An antibody Fv against ribosomal protein L14e

A lysine sits midway along a loop of 50S ribosomal protein L14e from an Altiarchaeales archaeon, between two more lysines and just ahead of a threonine and a tyrosine. This loop, the helix after it and some nearby strands form the site for our antibody Fv. All structures and binding effects here are computed, and none has been measured in a laboratory.

Target: MVAGSNPVGPTFGKISKNLKMIMKVGRVCRLVRGKYAGEYCVIVERLDKNFVVVDGDKIKRKKVNILHLEPLPDVIKIKKTYSSEKIKNLFRKEFLENYGK

Starting Fv: VH: EVQLVESGGDLVKPGGSLKLSCAASGFTFRNYDMSWVRQTPDKRLEWVATIVYNGVVKYYPDTVKGRFTISRDNAKNTLYLQMSSLKSEDTAMYYCTRDGDFDSPYEDFMEYWGQGTSVTVSS VL: NIMMTQSPSSLAVSAGEKVTMNCKSSQSLVGGYSGDNYLAWYQQKPGQSPKLLIYWASKRASGVPDRFTGSGSGTDFTLTISSVQTEDLAVYYCHQILNDLGQTFGGGTKLEIK

Modelled complex:
């Protein structure tokens, strides 16, 4: 699993490409900072190289630095046009019902 | 080539039921959210139901909630709309629509529409 | 629900003329952190089903001629046809998906060619 890191030199492009693939729309993550640390969420929009928008069952849709997310292998097919209600329902059915068991 | 072919429209009396079908071809059906949109005789367009690609989540406006059920069979590449307690205001041409692919944010809108199937609710 | 109001309800022009039609929403259609406008335009020619013309307020769908331009933001949107062709005879609808649980269409603008 590759987390956000910005080394300089020949490997920077490859690491940046891997982070882009990992921190994509639909990636399930765990928040590692803030008052919701430990909560699970899903990436609903990639804003730039540093920031994404996440949504989740117990969190409101919010902008988050990718370094404050722990990516999981799980990916849920979603679109940024999905409302928060649609995201929460899909997230519960596709991830939370299976993961916590 | 993407094709959406609706069927099952008919003349029914108020309080009756119908089940519409939409046969899909030319794309990987299970990857796409699907919707039903109707066009009333005055040419107004009304969204009536959406189902996500895997069938897990379904949504309806209040005008049809509790009376209409959208469903899909991804093995048969077919979308359905079960209509019950039909009213005269349900008279319309019913279109099957394909929403965009989850891999392309530019395909979030109703890119493909079928030719429609006509439903008339009349005494 | 977000109400969508289109004007005019109909108009007739000669081929080659510029046409502008309007769509107004009861609330802003700007959504997400990216600030996109959640609006589309559809064209419905006589006897045909609707066809996607413009998405994200200003982007042309595949195969749509560049004489069609979508513009506007927030609550006020415009579809412009810079030089109308005879095949543009249609009804044009705007559509919002900001509330994907309560999507709504405008009442349509009918374009006739003299």
């Amino acid at each position: 699993m590759v987390a956000g890191s910005n080394p300089v030199g020949p490997t920077f492009g490859k690491i940046s490409k891997n982070l882009k693939m990992i921190m994509k729309v639909g990636r399930v993550c765990r928040l590692v900072r803030g008052k919701y640390a430990g909560e699970y969420c899903v990436i609903v929009e990639r804003l730039d190289k540093n920031f994404v928008v996440v949504d989740g069952d117990k969190i409101k849709r919010k902008k988050v630095n990718i370094l404050h997310l722990e990516p999981l292998p799980d990916v849920i097919k979603i679109k940024k046009t999905y409302s928060s209600e649609k995201i929460k329902n899909l997230f519960r059915k596709e991830f939370l019902e299976n993961y916590g068991k | 080539e993407v094709q959406l072919v609706e069927s099952g429209g008919d003349l029914v009396k108020p309080g009756g039921s119908l089940k519409l079908s939409c046969a899909a071809s030319g794309f990987t059906f299970r990857n796409y959210d699907m919707s039903w949109v109707r066009q009333t005789p005055d040419k107004r367009l009304e969204w009536v139901a959406t189902i996500v690609y895997n069938g897990v989540v379904k949504y309806y406006p209040d005008t049809v909630k509790g009376r209409f059920t959208i469903s899909r069979d991804n093995a048969k590449n077919t979308l359905y709309l079960q209509m019950s307690s039909l009213k005269s205001e349900d008279t319309a041409m019913y279109y099957c629509t394909r929403d965009g692919d989850f891999d392309s944010p530019y395909e979030d809108f109703m890119e493909y529409w079928g030719q429609g199937t006509s439903v008339t609710v009349s005494s | 629900n977000i109400m969508m109001t289109q004007s005019p309800s109909s108009l007739a022009v000669s081929a080659g003329e510029k046409v502008t039609m309007n769509c107004k929403s009861s609330q802003s259609l700007v959504g997400g952190y990216s600030g996109d406008n959640y609006l589309a335009w559809y064209q419905q020619k006589p006897g045909q089903s609707p066809k996607l013309l413009i998405y994200w307020a200003s982007k042309r769908a595949s195969g749509v001629p560049d004489r069609f331009t979508g513009s506007g933001s927030g609550t006020d949107f415009t579809l412009t046809i810079s030089s109308v062709q005879t095949e543009d005879l249609a009804v044009y609808y705007c559509h919002q998906i900001l509330n994907d649980l309560g999507q709504t269409f405008g009442g349509g603008t009918k374009l006739e060619i003299k």

Numbering is sequential along each chain. Binder residues carry VH or VL, and bare ones, such as that lysine, K79, belong to the target. Each mutant is compared with the parent, the best design so far.

The predicted verdict on VH G100->Y + VH D108->N is that it destabilizes binding. In CDR-H3, VH N108 keeps the packing on T81 and adds a hydrogen bond, but VH Y100 loses the glycine's backbone hydrogen bond to K79. The turn may need glycine's flexibility, though the pair leaves that unproven.

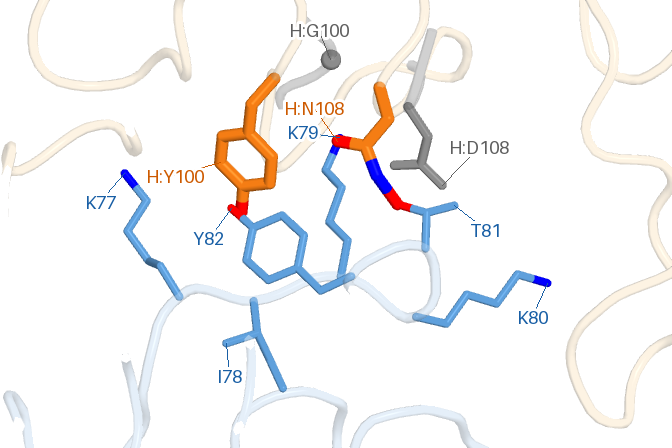
VH G100->Y + VH D108->N beside target residues K77 to Y82, with old side chains gray, new ones orange and the target blue. Here and below, any dashes link polar atoms that lie close in one sampled model; a bond that most other predictions lack is treated as absent in the text.

With VL S34->W in place, predicted binding is weaker than the parent's. The CDR-L1 tryptophan still hydrogen-bonds to E45 and now reaches L47, but neighbouring VL Y33 comes off K62. The bulky ring probably disturbs how this loop lies against the strands.

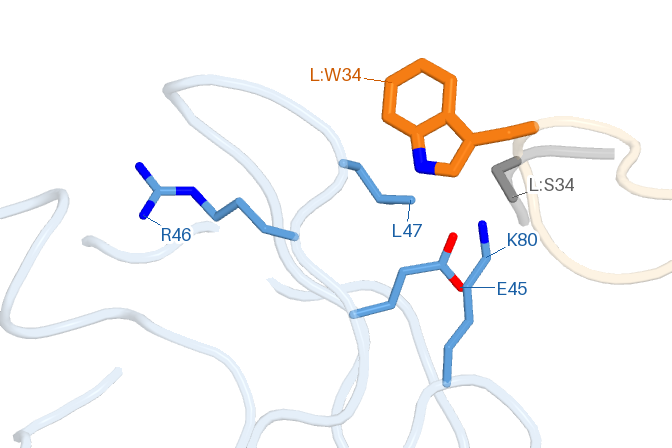
VL S34->W with target E45, R46, L47 and K80.

In this binder, VH D99->E + VL L101->I is predicted to boost binding. VH D99 only grazes K79, whereas glutamate, one methylene longer, forms a salt bridge, and VH E107 gains a hydrogen bond to T81. VL I101 stays on E85 but leaves S83. The salt bridge is the likelier source of the gain, and both substitutions enter the parent.

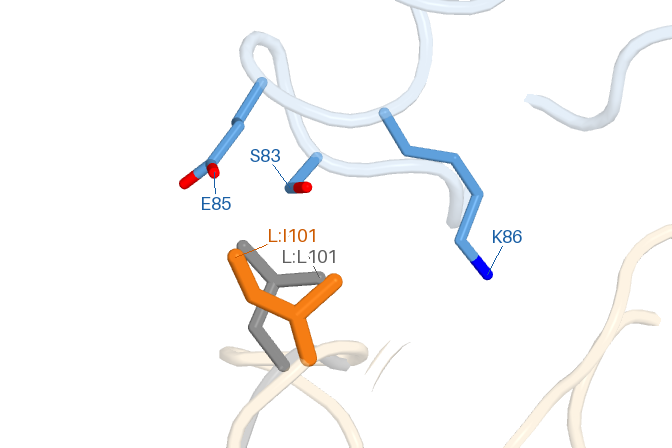
VL L101->I with target S83, E85 and K86.

For VH Y59->W + VH E99->D, the modelled interface binds worse. Returning to aspartate gives up the K79 salt bridge, and the hydrogen bonds from VH E107 to T81 and VL S34 to K80 also go. In CDR-H2, VH W59 still covers E85 and K86 but loses the tyrosine's bond to N89. This fits a need for reach at VH 99, without isolating it.

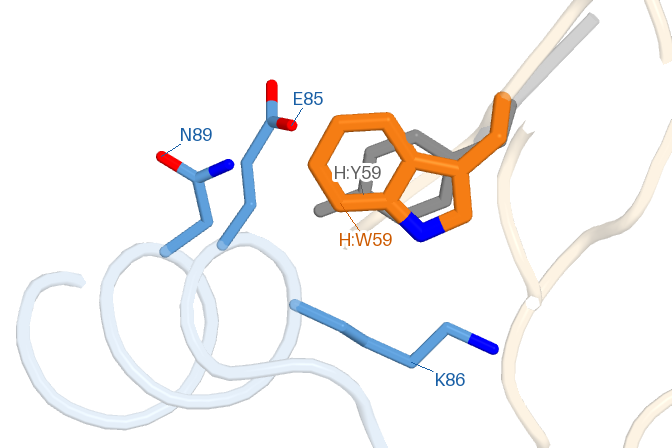
VH Y59->W with target E85, K86 and N89.

VH Y53->E + VH F102->W comes out as strongly destabilizing in the prediction. Both parent rings lie against K77, and VH F102 also covers I78 and K79. The mutant cannot be placed reliably, so either the lost ring or the enlarged one could be responsible.

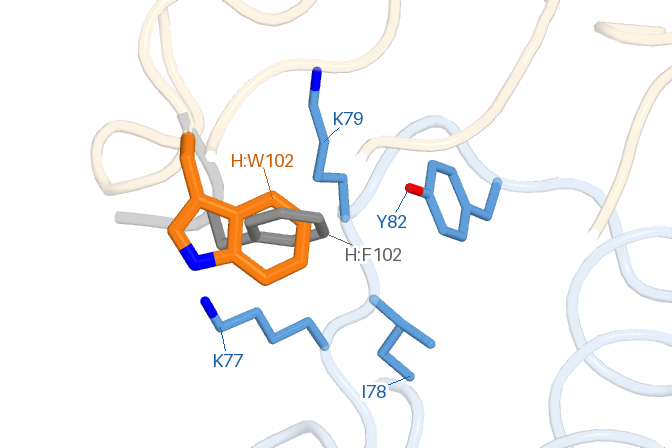
VH F102->W with target K77, I78, K79 and Y82.

With VH V57->N + VH E107->Y, computed binding is stronger than the parent's. VH Y107 trades the glutamate's hydrogen bonds to K80 and T81 for packing along K79, K80 and T81, plausibly because a ring suits the hydrocarbon stems of lysines. VH N57 keeps N89 and releases K93, while VH Y53 gains packing on L90 and VL D100 on K86. The pair shares the credit and is carried forward.

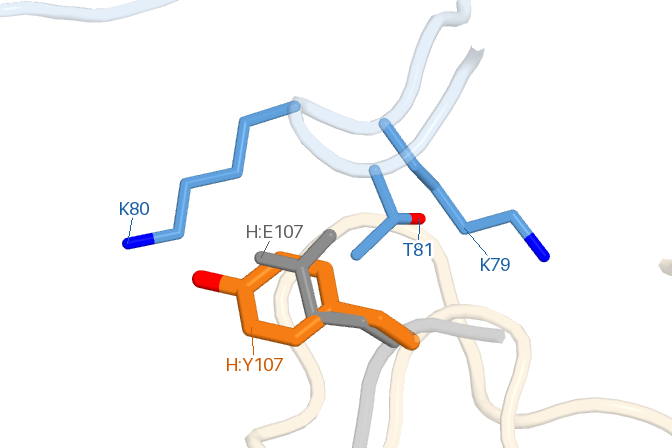
VH E107->Y with target K79, K80 and T81.

VH G100->Q + VL Y38->E is expected to reduce binding sharply. It replaces the glycine whose backbone holds K79 and puts a charge where a CDR-L1 ring rests on T81. No dependable pose emerges, and the two effects cannot be separated.

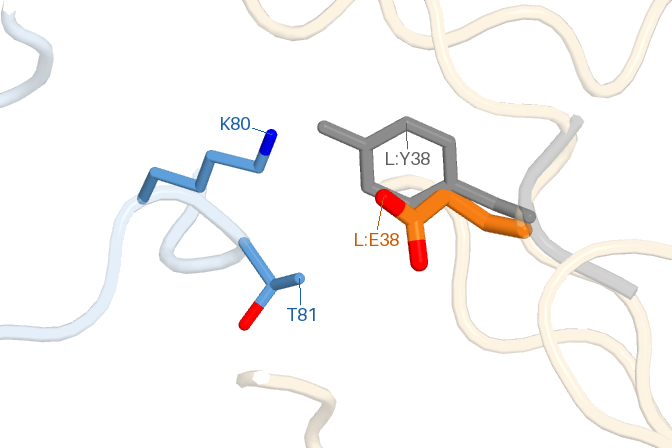
VL Y38->E laid onto the parent's pose, with target K80 and T81.

The interface of VL W56->T + VL D100->H is predicted to bind far worse. In CDR-L2, the small threonine loses the tryptophan's hold on K80 and T81. In CDR-L3, the aspartate packs on Y82, S83 and K86, hydrogen-bonds to the backbone and side chain of S83, and forms a salt bridge with K86. Histidine retains only a hydrogen bond to K86, so both substitutions strip away contacts.

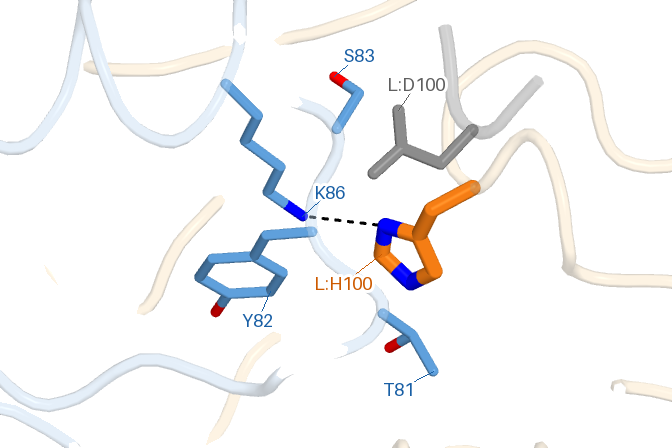
VL D100->H with target T81, Y82, S83 and K86.

For VL Y38->I alone, the computed verdict is strongly destabilizing. The tyrosine packs on T81, and without it the complex again has no trustworthy pose. Since neither mutant at this position keeps one, I suspect the ring's shape matters and hydrophobicity alone is insufficient.

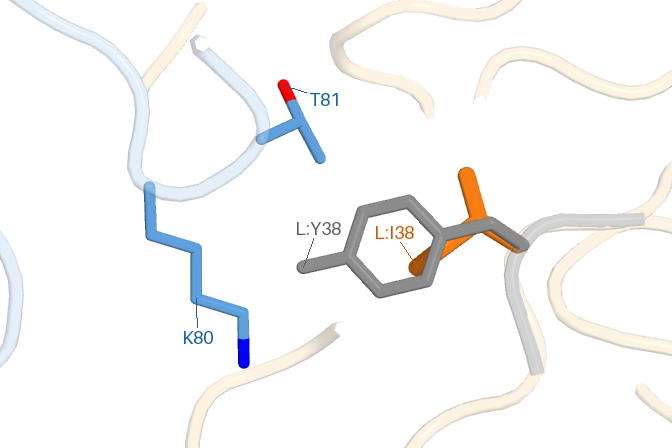
VL Y38->I laid onto the parent's pose, with target K80 and T81.

With VL I97->F, predicted binding is much weaker than the parent's. The CDR-L3 isoleucine packs on T81, but the larger phenylalanine hardly meets it. New contacts from VH Y59 to E85 and VH F102 to Y82 do not compensate. The space beside T81 seems to fit a compact, branched side chain.

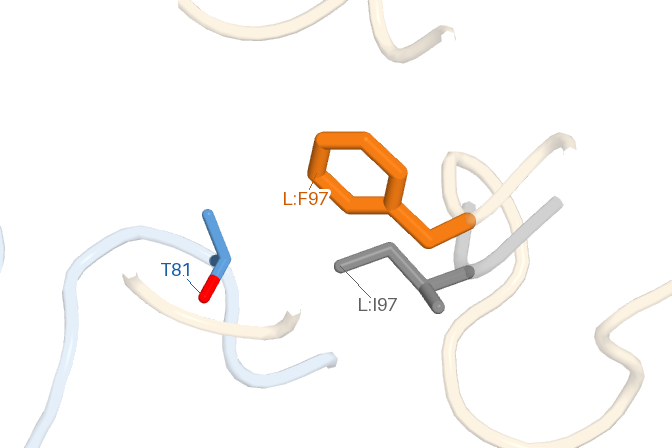
VL I97->F with target T81.

VH D108->S boosts binding in the model. Serine keeps the hydrogen bond to T81 while giving up a salt bridge with K79 and packing on T81 and Y82, so the contacts do not explain the gain. Perhaps it relieves crowding of negative charge, since VH D33 and VH E99 already pair with K79. The serine joins the parent.

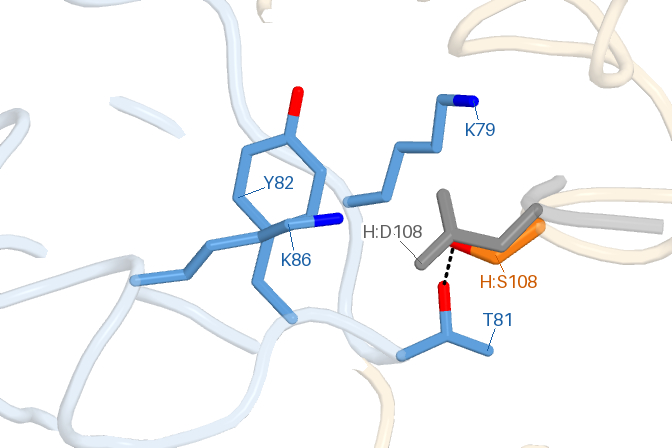
VH D108->S with target K79, T81, Y82 and K86.

For VH T50->P, the predicted interface binds worse. The threonine only brushes K86, and proline makes no lasting contact, but the rest of CDR-H2 rearranges. VH Y53 leaves L90 and VH Y59 leaves K86, with VH V56 and VH N57 taking up those residues. Proline's constrained backbone probably distorts the base of the loop.

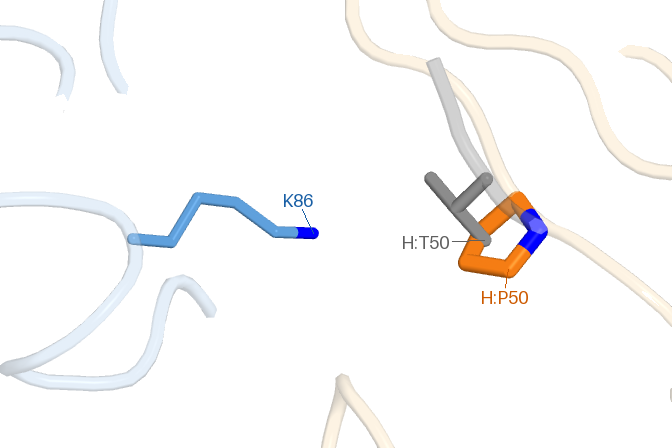
VH T50->P with target K86.

VL I101->V is computed to be neutral for binding. Valine keeps the packing on E85 and also touches K86, suggesting that either branched side chain serves. The parent keeps isoleucine.

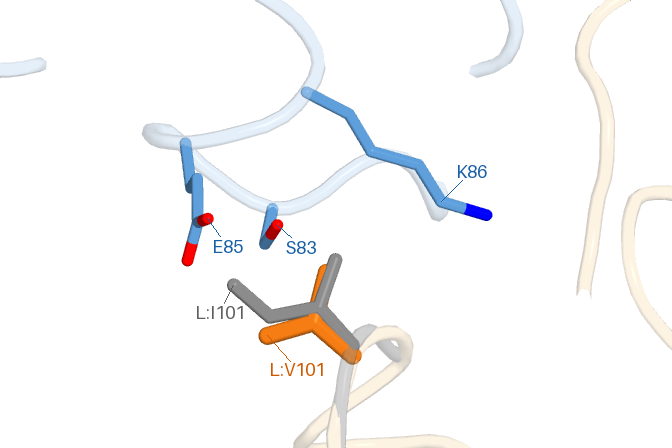
VL I101->V with target S83, E85 and K86.

With VH Y59->V + VL Y33->F, predicted binding is about the same as the parent's. VH V59 stays on K86 without the hydrogen bond to N89, while VH V56 and VH N57 gain contacts along the helix. VL F33 preserves the packing on L47, V53, K62 and K63 and adds R61. Neither hydroxyl looks essential, although opposing effects could cancel. The parent is unchanged.

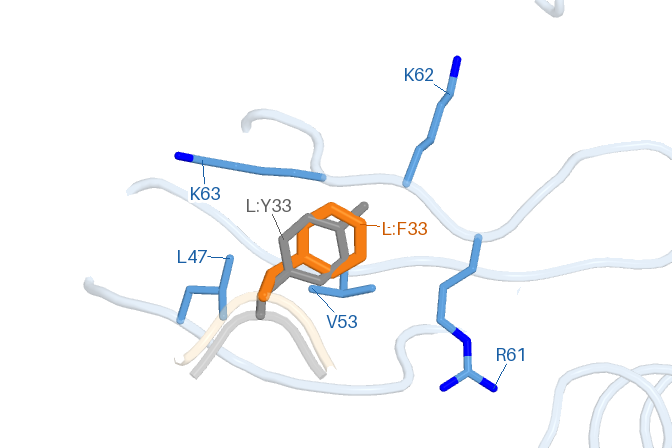
VL Y33->F with target L47, V53, R61, K62 and K63.

VH D33->I + VL Y33->V greatly reduces predicted binding. Isoleucine cannot make the CDR-H1 aspartate's salt bridge to K79 or its hydrogen bond to Y82, and valine offers the strands much less surface than a ring. With no credible pose, either loss could account for the result.

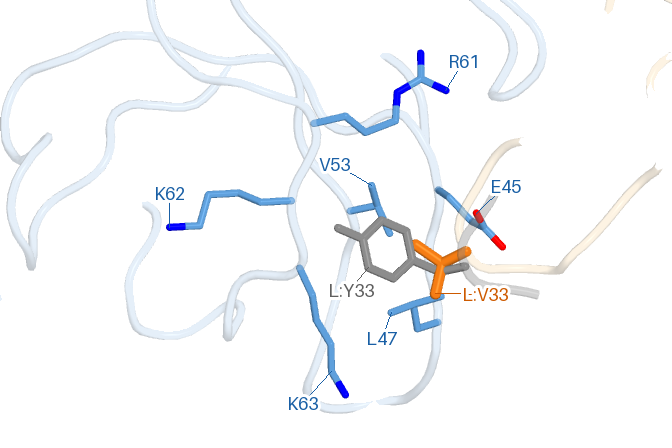
VL Y33->V with target E45, L47, V53, R61, K62 and K63.

For VH D33->E + VH F102->P, the computed interface binds worse. The longer acid abandons K79 and Y82 for a salt bridge with K86, and proline gives up the packing on K77 to K79, leaving only a glancing contact with K79. Keeping the charge does not preserve its partner, though the lost ring may matter as much.

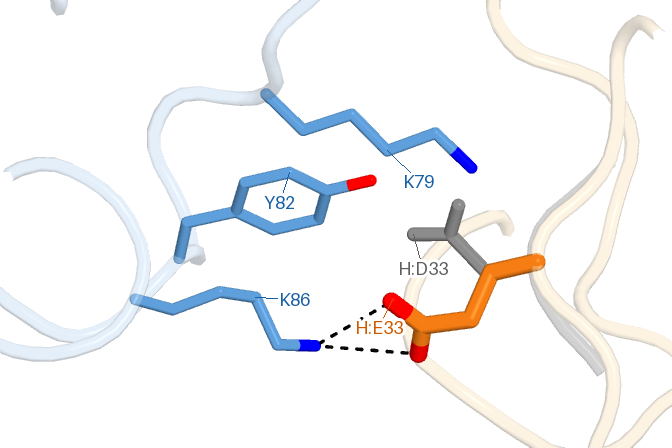
VH D33->E with target K79, Y82 and K86.

The best design overall carries VH V57->N + VH D99->E + VH E107->Y + VH D108->S + VL L101->I. It is predicted to bind far better than the starting Fv, with a confidently modelled interface.

Final Fv: VH: EVQLVESGGDLVKPGGSLKLSCAASGFTFRNYDMSWVRQTPDKRLEWVATIVYNGVNKYYPDTVKGRFTISRDNAKNTLYLQMSSLKSEDTAMYYCTREGDFDSPYYSFMEYWGQGTSVTVSS VL: NIMMTQSPSSLAVSAGEKVTMNCKSSQSLVGGYSGDNYLAWYQQKPGQSPKLLIYWASKRASGVPDRFTGSGSGTDFTLTISSVQTEDLAVYYCHQILNDIGQTFGGGTKLEIK

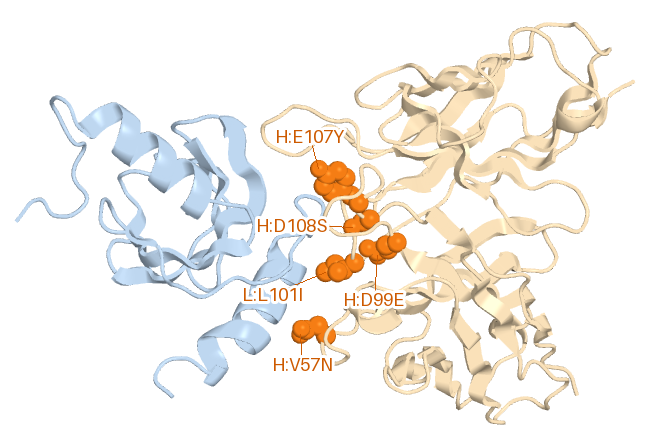
The final complex, with the target pale blue, the binder pale orange and side chains that differ from the start as orange spheres.

The predictions favor a binder that grips the loop from K77 to S83. K79 takes acids of the right length, aspartate at VH 33 and glutamate at VH 99, along with backbone hydrogen bonds from VH G100 and VH Y107. The rings of VH Y53, VH F102 and VH Y107 cover the loop's lysines. T81 prefers a close fit among VL Y38, VL W56, VL I97 and a small polar residue at VH 108. VL D100 secures S83 and K86, and an aromatic at VL 33 lies across the strands. Many of these preferences rest on paired substitutions and remain inferences.

There appears to be more freedom at VL 101 and VH 59, which face the helix. The predictions argue against removing VL Y38's ring, adding bulk at VL 97 or VL 34, placing proline at VH 50 and, less certainly, replacing VH G100. Although the site is rich in lysine, an extra acid is not always favored over a well-fitted neutral side chain.